Researcher: The target is a bacterial BolA family transcriptional regulator: MPVSAQQIETRLREVLDPVVLAVQDDSHLHAGHAGAREGRHFSVHVVSQRFHGLSRLARHRLVYDALAPLIPQGIHALALRTQAPDET

The starting binder is a nanobody, numbered sequentially along its chain rather than by an antibody scheme: EVQLVESGGGVVQPGGSLRLSCAASGFTLGDLIMYWYRQAAGIERELIAYISFSGRTEYVDSVKGRFTISRDNSENTMYLQMNSLRAEDTGLYYCARSRENVIRGGEIDPDIDHWGQGTLVTVSS

Where do they meet?

Modeller: All structures and effects on binding here are computed, not measured. The site centres on the target helix carrying R61, Y64, D65 and A68. From the binder's CDR1, I33 lies against Y64 and A68, and Y35 hydrogen-bonds to the A68 backbone. From CDR2, S52, F53 and S54 surround target D65, while Y50 and E58 engage target R11. CDR3 covers target Y64 and reaches the strand containing L78 and L80.

Researcher: What does S52→R do in CDR2?

Modeller: It ranks worse than the start. The serine hydrogen-bonds to target D65, whereas the arginine variant has no reliable placement. Arginine could complement the aspartate's charge, but it may be too long for this space.

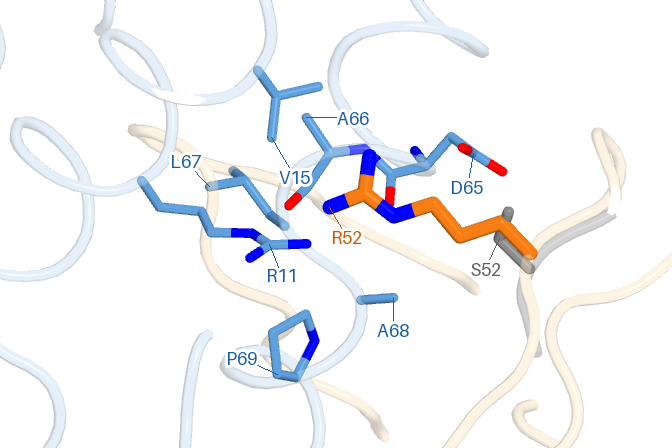
S52→R is overlaid on the earlier pose near target R11, D65 and A68, with the old side chain gray, the new one orange and target residues blue. In every panel, a dashed line is a polar contact in that particular model; some don't hold up in repeat predictions, and the text doesn't count them.

Researcher: And S52→I + I108→D?

Modeller: That pair is expected to reduce affinity. Besides removing the serine's hydroxyl, it puts a charge where CDR3's I108 nestles against target H60, Y64, L78 and L80. Burying an aspartate there could be costly, but no dependable complex emerges, and either substitution may be responsible.

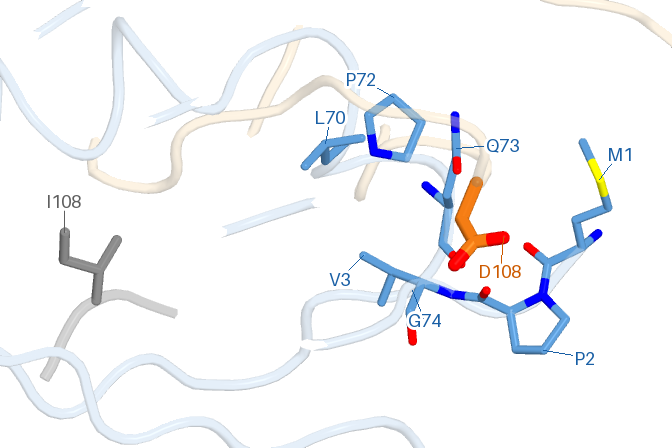
I108→D is superimposed on the earlier pose, with target L70, P72 and Q73 among the residues drawn.

Researcher: What about R104→F + G106→V in CDR3?

Modeller: The variant is inferior by the score. Binder R104 has no lasting contact, but G106 makes a backbone hydrogen bond with target L80. Valine may disfavor a loop shape that glycine allows, though the new pose is too uncertain to tell, and the phenylalanine could also matter.

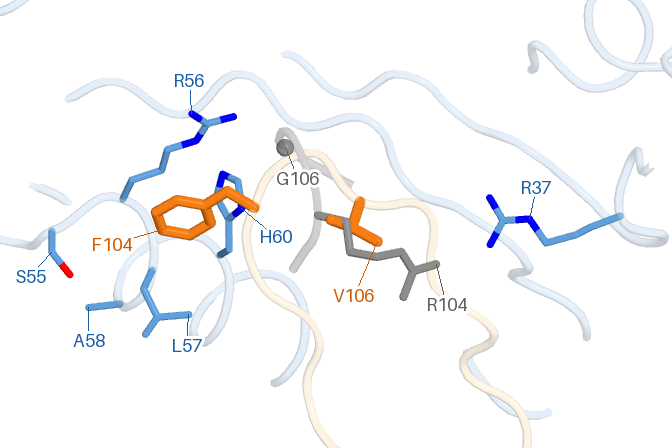
R104→F + G106→V is laid over the earlier pose beside target R37, L57 and H60.

Researcher: How does S52→R + F53→L fare?

Modeller: It ranks worse. Binder F53 rests against target R61 and D65 and bonds to D65 through its backbone. Leucine offers less flat surface, but the variant cannot be placed with confidence. Since the arginine is unfavorable alone, this round says little about leucine.

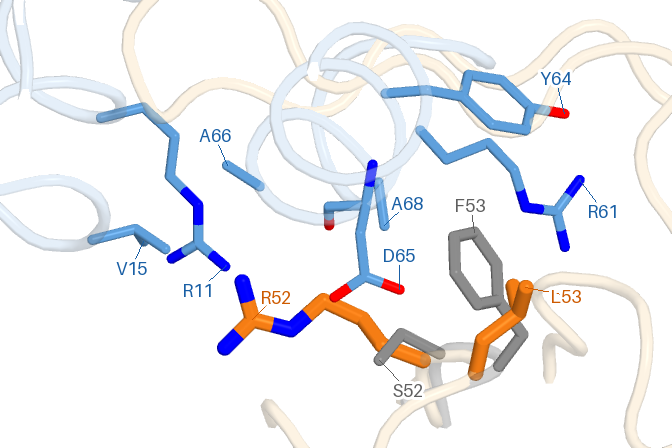
S52→R + F53→L is mapped onto the earlier pose near target R61, Y64 and D65.

Researcher: What happens with P110→F?

Modeller: Predicted affinity falls. This CDR3 proline fits against target Y64, I71 and I75, and no trustworthy pose shows what phenylalanine does instead. Proline's compact ring may both fill that hydrophobic patch and restrain the loop.

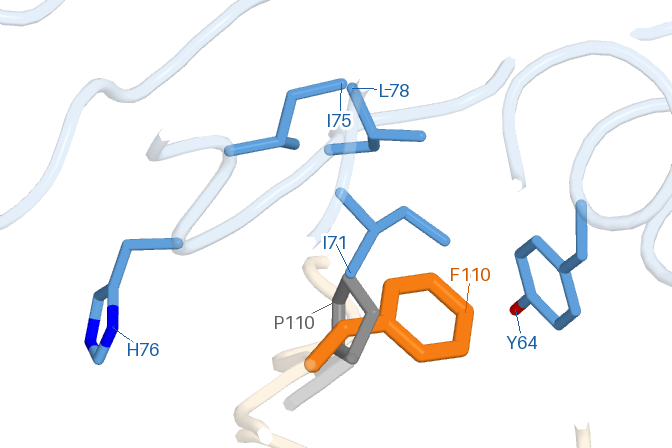
P110→F is shown with target Y64, I71 and I75.

Researcher: And S52→G?

Modeller: This ranks better and becomes the parent sequence, the design on which further substitutions are made and judged. Glycine gives up the hydrogen bond to target D65 and only grazes it. However, binder Y50 now bonds to the D65 backbone, and binder R56 settles against that residue. Elsewhere, binder D31 loses its hydrogen bond to target R61, and binder S98 and R99 lose theirs to Y64. Removing the side chain may let CDR2 sit differently on the helix, which would fit the poorer results with larger residues here.

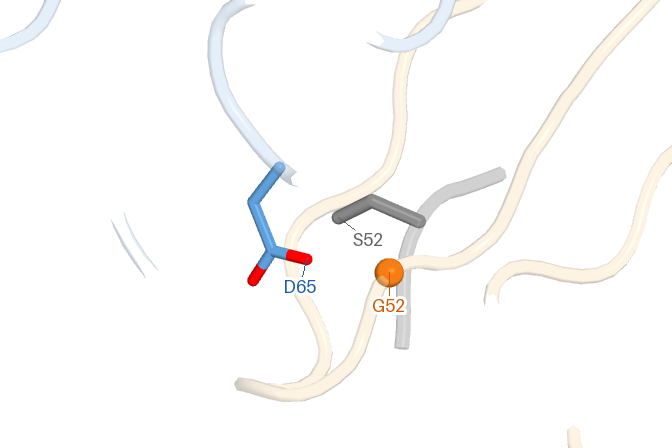
S52→G is shown beside target D65.

Researcher: On that parent sequence, what does F53→W + D111→K do?

Modeller: It is expected to enhance affinity, and both substitutions carry forward. Tryptophan keeps the backbone bond to target D65, while its larger ring system covers A58, R61 and L62 instead of R61, Y64 and D65. In CDR3, residue 111 only skims the target before and after. The contacts that binder Y50 and R56 have just gained disappear, as does one between binder L47 and target P69. The new packing may help, but the round doesn't separate it from the charge reversal.

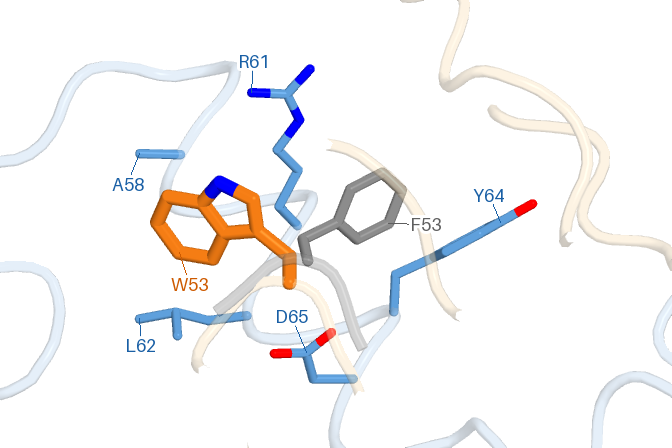
F53→W appears with target A58, R61, L62, Y64 and D65.

Researcher: What about G52→S + D109→L?

Modeller: That ranks far worse. In the parent sequence, binder G52 sits lightly by target D65, and D109 in CDR3 leans on target H76. The variant yields no credible pose. Restoring serine reverses an earlier gain, and replacing the loop's aspartate with a hydrophobic residue may add to the cost.

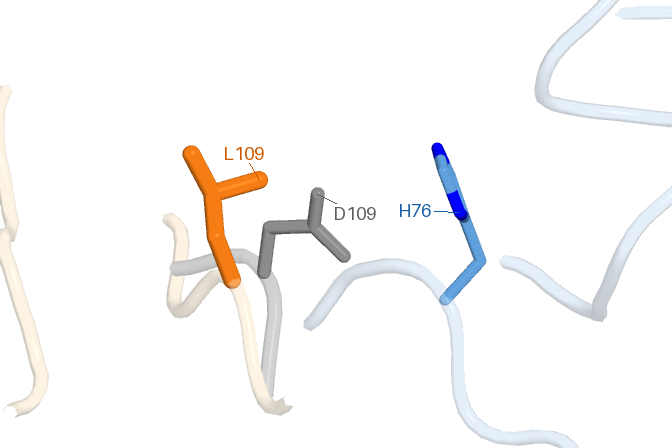
D109→L is drawn next to target H76.

Researcher: How does L32→A + W53→F compare?

Modeller: It ranks about level, so the parent sequence stays. Binder position 32 has no persistent target contact with either side chain. Phenylalanine returns to target R61, Y64 and D65, keeping the backbone bond. Binder Y37 and E107 gain packing against target P72 and A77 respectively, while binder R99 comes near the similarly charged R61. Either aromatic seems workable at 53, which cautions against crediting tryptophan alone for the earlier gain.

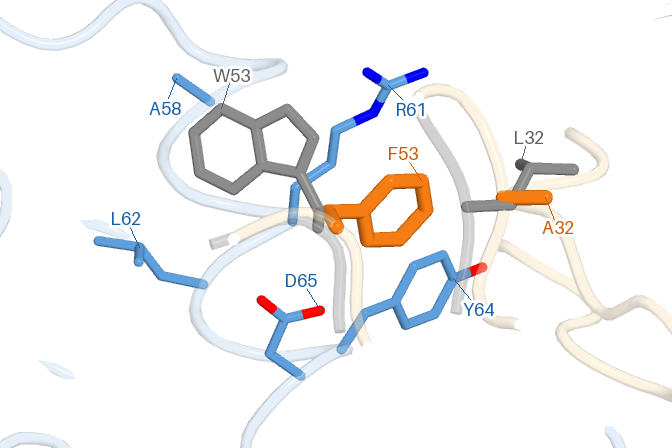
L32→A + W53→F is pictured with target A58, R61, L62, Y64 and D65.

Researcher: And N101→G + P110→G?

Modeller: A large drop in affinity is predicted. Binder N101 lies against target Y64, and P110 against I71, I75 and H76, but the glycines leave only glancing contact. Binder L47 and Y50 regain their contacts with target P69 and D65, without making up the difference. Lost packing and a floppier CDR3 are both plausible causes.

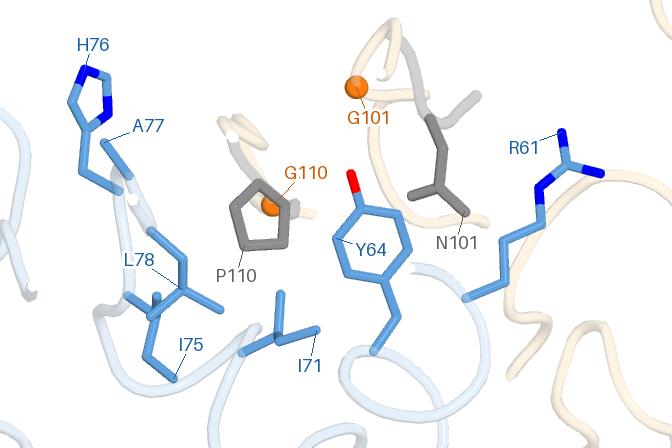
N101→G + P110→G is shown near target Y64, I71, I75 and H76.

Researcher: What comes of E107→K + I108→S?

Modeller: It is superior by the score and becomes the parent sequence. Going into this round, binder I108 no longer has its starting contacts and merely brushes target H76 and A77. Serine instead sits against target Y64 and hydrogen-bonds to it. Binder residue 107 remains peripheral, moving from target H30 to L78, and P110 loses its packing with target I75. The polar contact with the tyrosine is a likely contributor, although the charge change at 107 may count too.

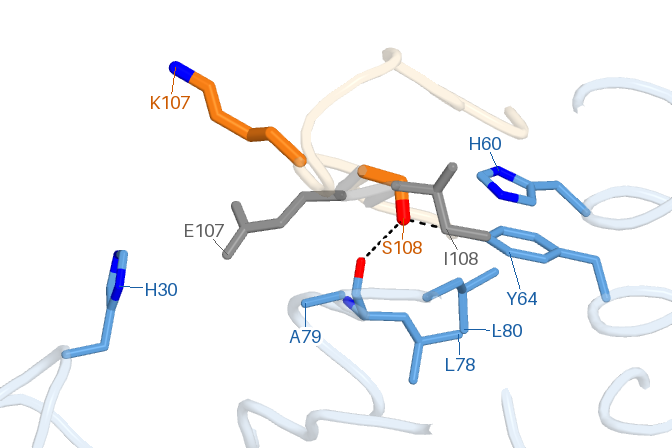
E107→K + I108→S appears with target H30, H60, Y64 and L78.

Researcher: What does D31→Q do in CDR1?

Modeller: It ranks far worse. In the current parent sequence, binder D31 lies against target R61 and forms a salt bridge with it. Neutral glutamine hardly reaches the arginine. As this is a single substitution, it argues that the charge pairing matters.

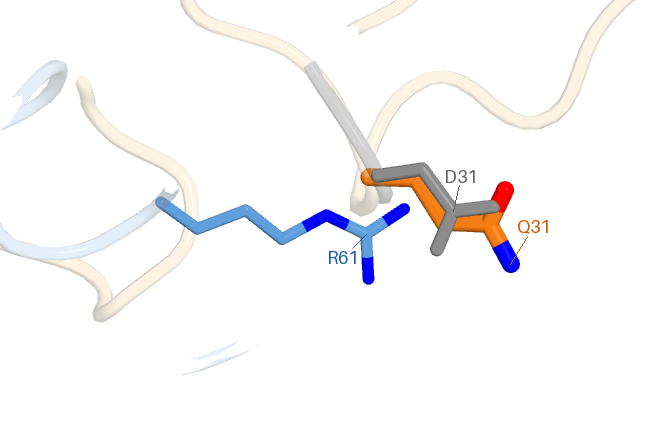
D31→Q is drawn beside target R61.

Researcher: And S108→I on its own?

Modeller: That is expected to reduce affinity. Isoleucine packs against target H60, Y64 and L80 and makes a backbone bond with L78, but it cannot supply serine's side-chain hydrogen bond to Y64. With binder K107 held constant, serine is preferred, suggesting that a well-placed hydroxyl is worth more here than broader packing.

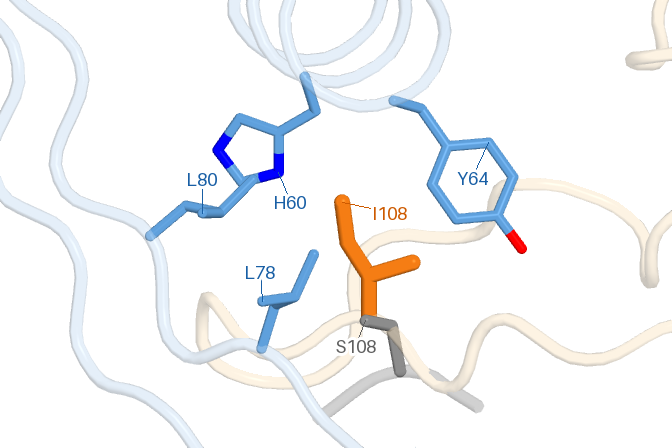
S108→I is shown among target H60, Y64, L78 and L80.

Researcher: How about R56→F + S108→V?

Modeller: By the score, it is far inferior. Binder R56 rests on target V15, despite being near the positive R11. Phenylalanine removes that repulsion but loses the V15 contact and scarcely meets R11. Valine stays against target Y64 without the hydrogen bond and adds a backbone bond to L78. Binder D31 also gains a backbone bond to target R61, and P110 gains packing with I75 and L78. The losses apparently outweigh these additions, though neither substitution is isolated.

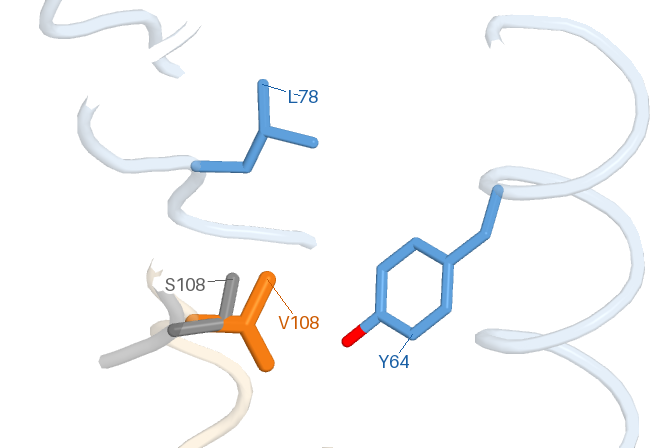
S108→V is pictured with target Y64 and L78.

Researcher: What is the result of R104→I + P110→E?

Modeller: Expected affinity drops sharply. Binder R104 still has no stable partner, while P110 contacts target I71. The variant's placement is unresolved, but a flexible, charged glutamate seems poorly suited to that hydrophobic spot. This fits the other proline replacements, without excluding an effect from position 104.

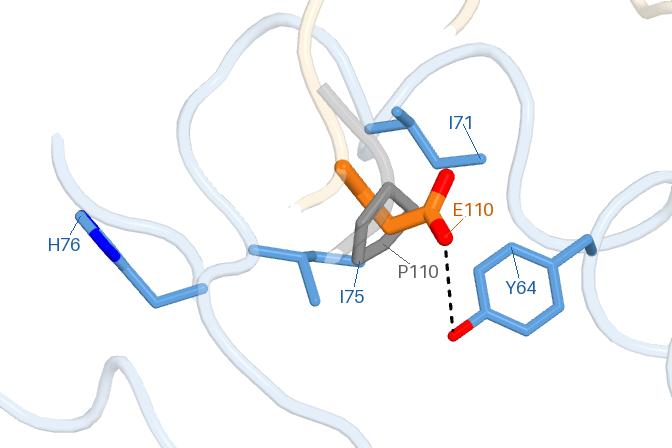
P110→E appears near target Y64, I71, I75 and H76.

Researcher: And I33→Y?

Modeller: It ranks far below the parent sequence. Binder I33 fits against target Y64 and A68 at the middle of the site. No convincing pose is predicted with tyrosine, whose ring may be too large to fit against the helix.

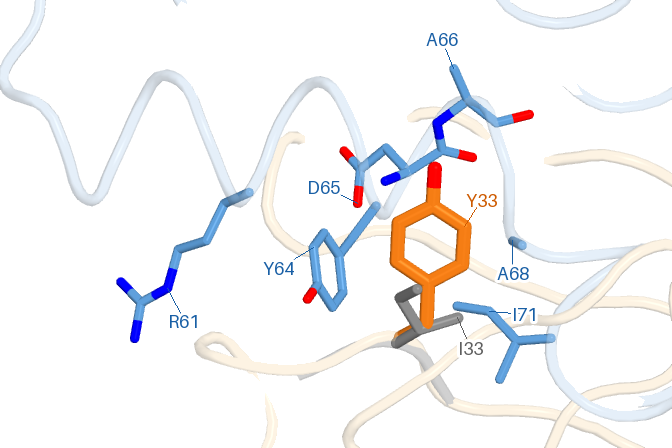
I33→Y is overlaid on the earlier pose near target Y64, D65 and A68.

Researcher: What about D31→S + Y35→Q?

Modeller: The pair is expected to reduce affinity greatly. It removes the charge that pairs with target R61, along with the tyrosine that covers target A68 and P72 and bonds to the A68 backbone. The new contacts can't be modelled reliably. Given D31→Q, losing the aspartate could be enough, so the cost at binder position 35 is unclear.

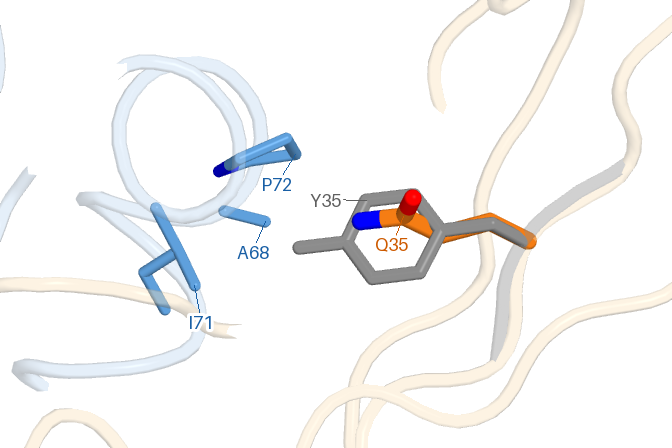
Y35→Q is superimposed on the earlier pose beside target A68, I71 and P72.

Researcher: Which design ranks best overall?

Modeller: The one carrying S52→G + F53→W + E107→K + I108→S + D111→K: EVQLVESGGGVVQPGGSLRLSCAASGFTLGDLIMYWYRQAAGIERELIAYIGWSGRTEYVDSVKGRFTISRDNSENTMYLQMNSLRAEDTGLYYCARSRENVIRGGKSDPKIDHWGQGTLVTVSS

It ranks far better than the start, with moderate confidence in its predicted interface.

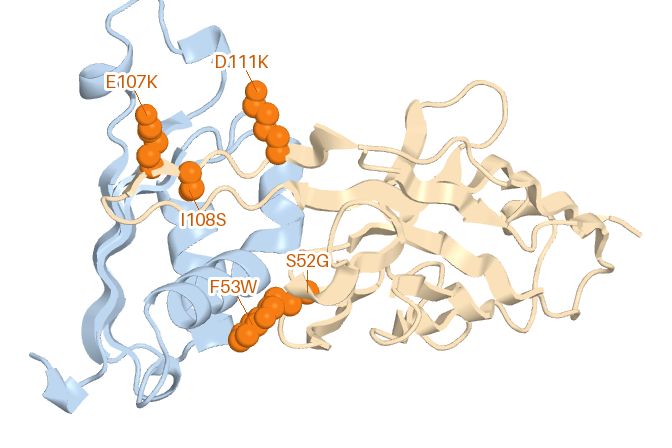
The whole final complex is shown with the target pale blue, the binder pale orange and the side chains that differ from the start as orange spheres.

Researcher: So what does this target want from a binder?

Modeller: The predictions favor acidic partners for its arginines: binder D31 and E100 for target R61, and binder E58 for target R11. Of these, only D31 is tested directly. Around target D65, they favor glycine at binder position 52 and an aromatic at 53, with S54 supplying hydrogen bonds. Target Y64 is best served by a compact hydrophobic residue at 33 and a small hydroxyl-bearing one at 108. Binder Y35, Y50, P110 and I112 cover the target from A68 to P72. The lysines at 107 and 111 have no clear interface role.

The predictions argue against adding bulk at binder positions 33 or 52, neutralizing D31, replacing P110, or trading the hydroxyl at 108 for a hydrophobic side chain, even one that touches more of the target.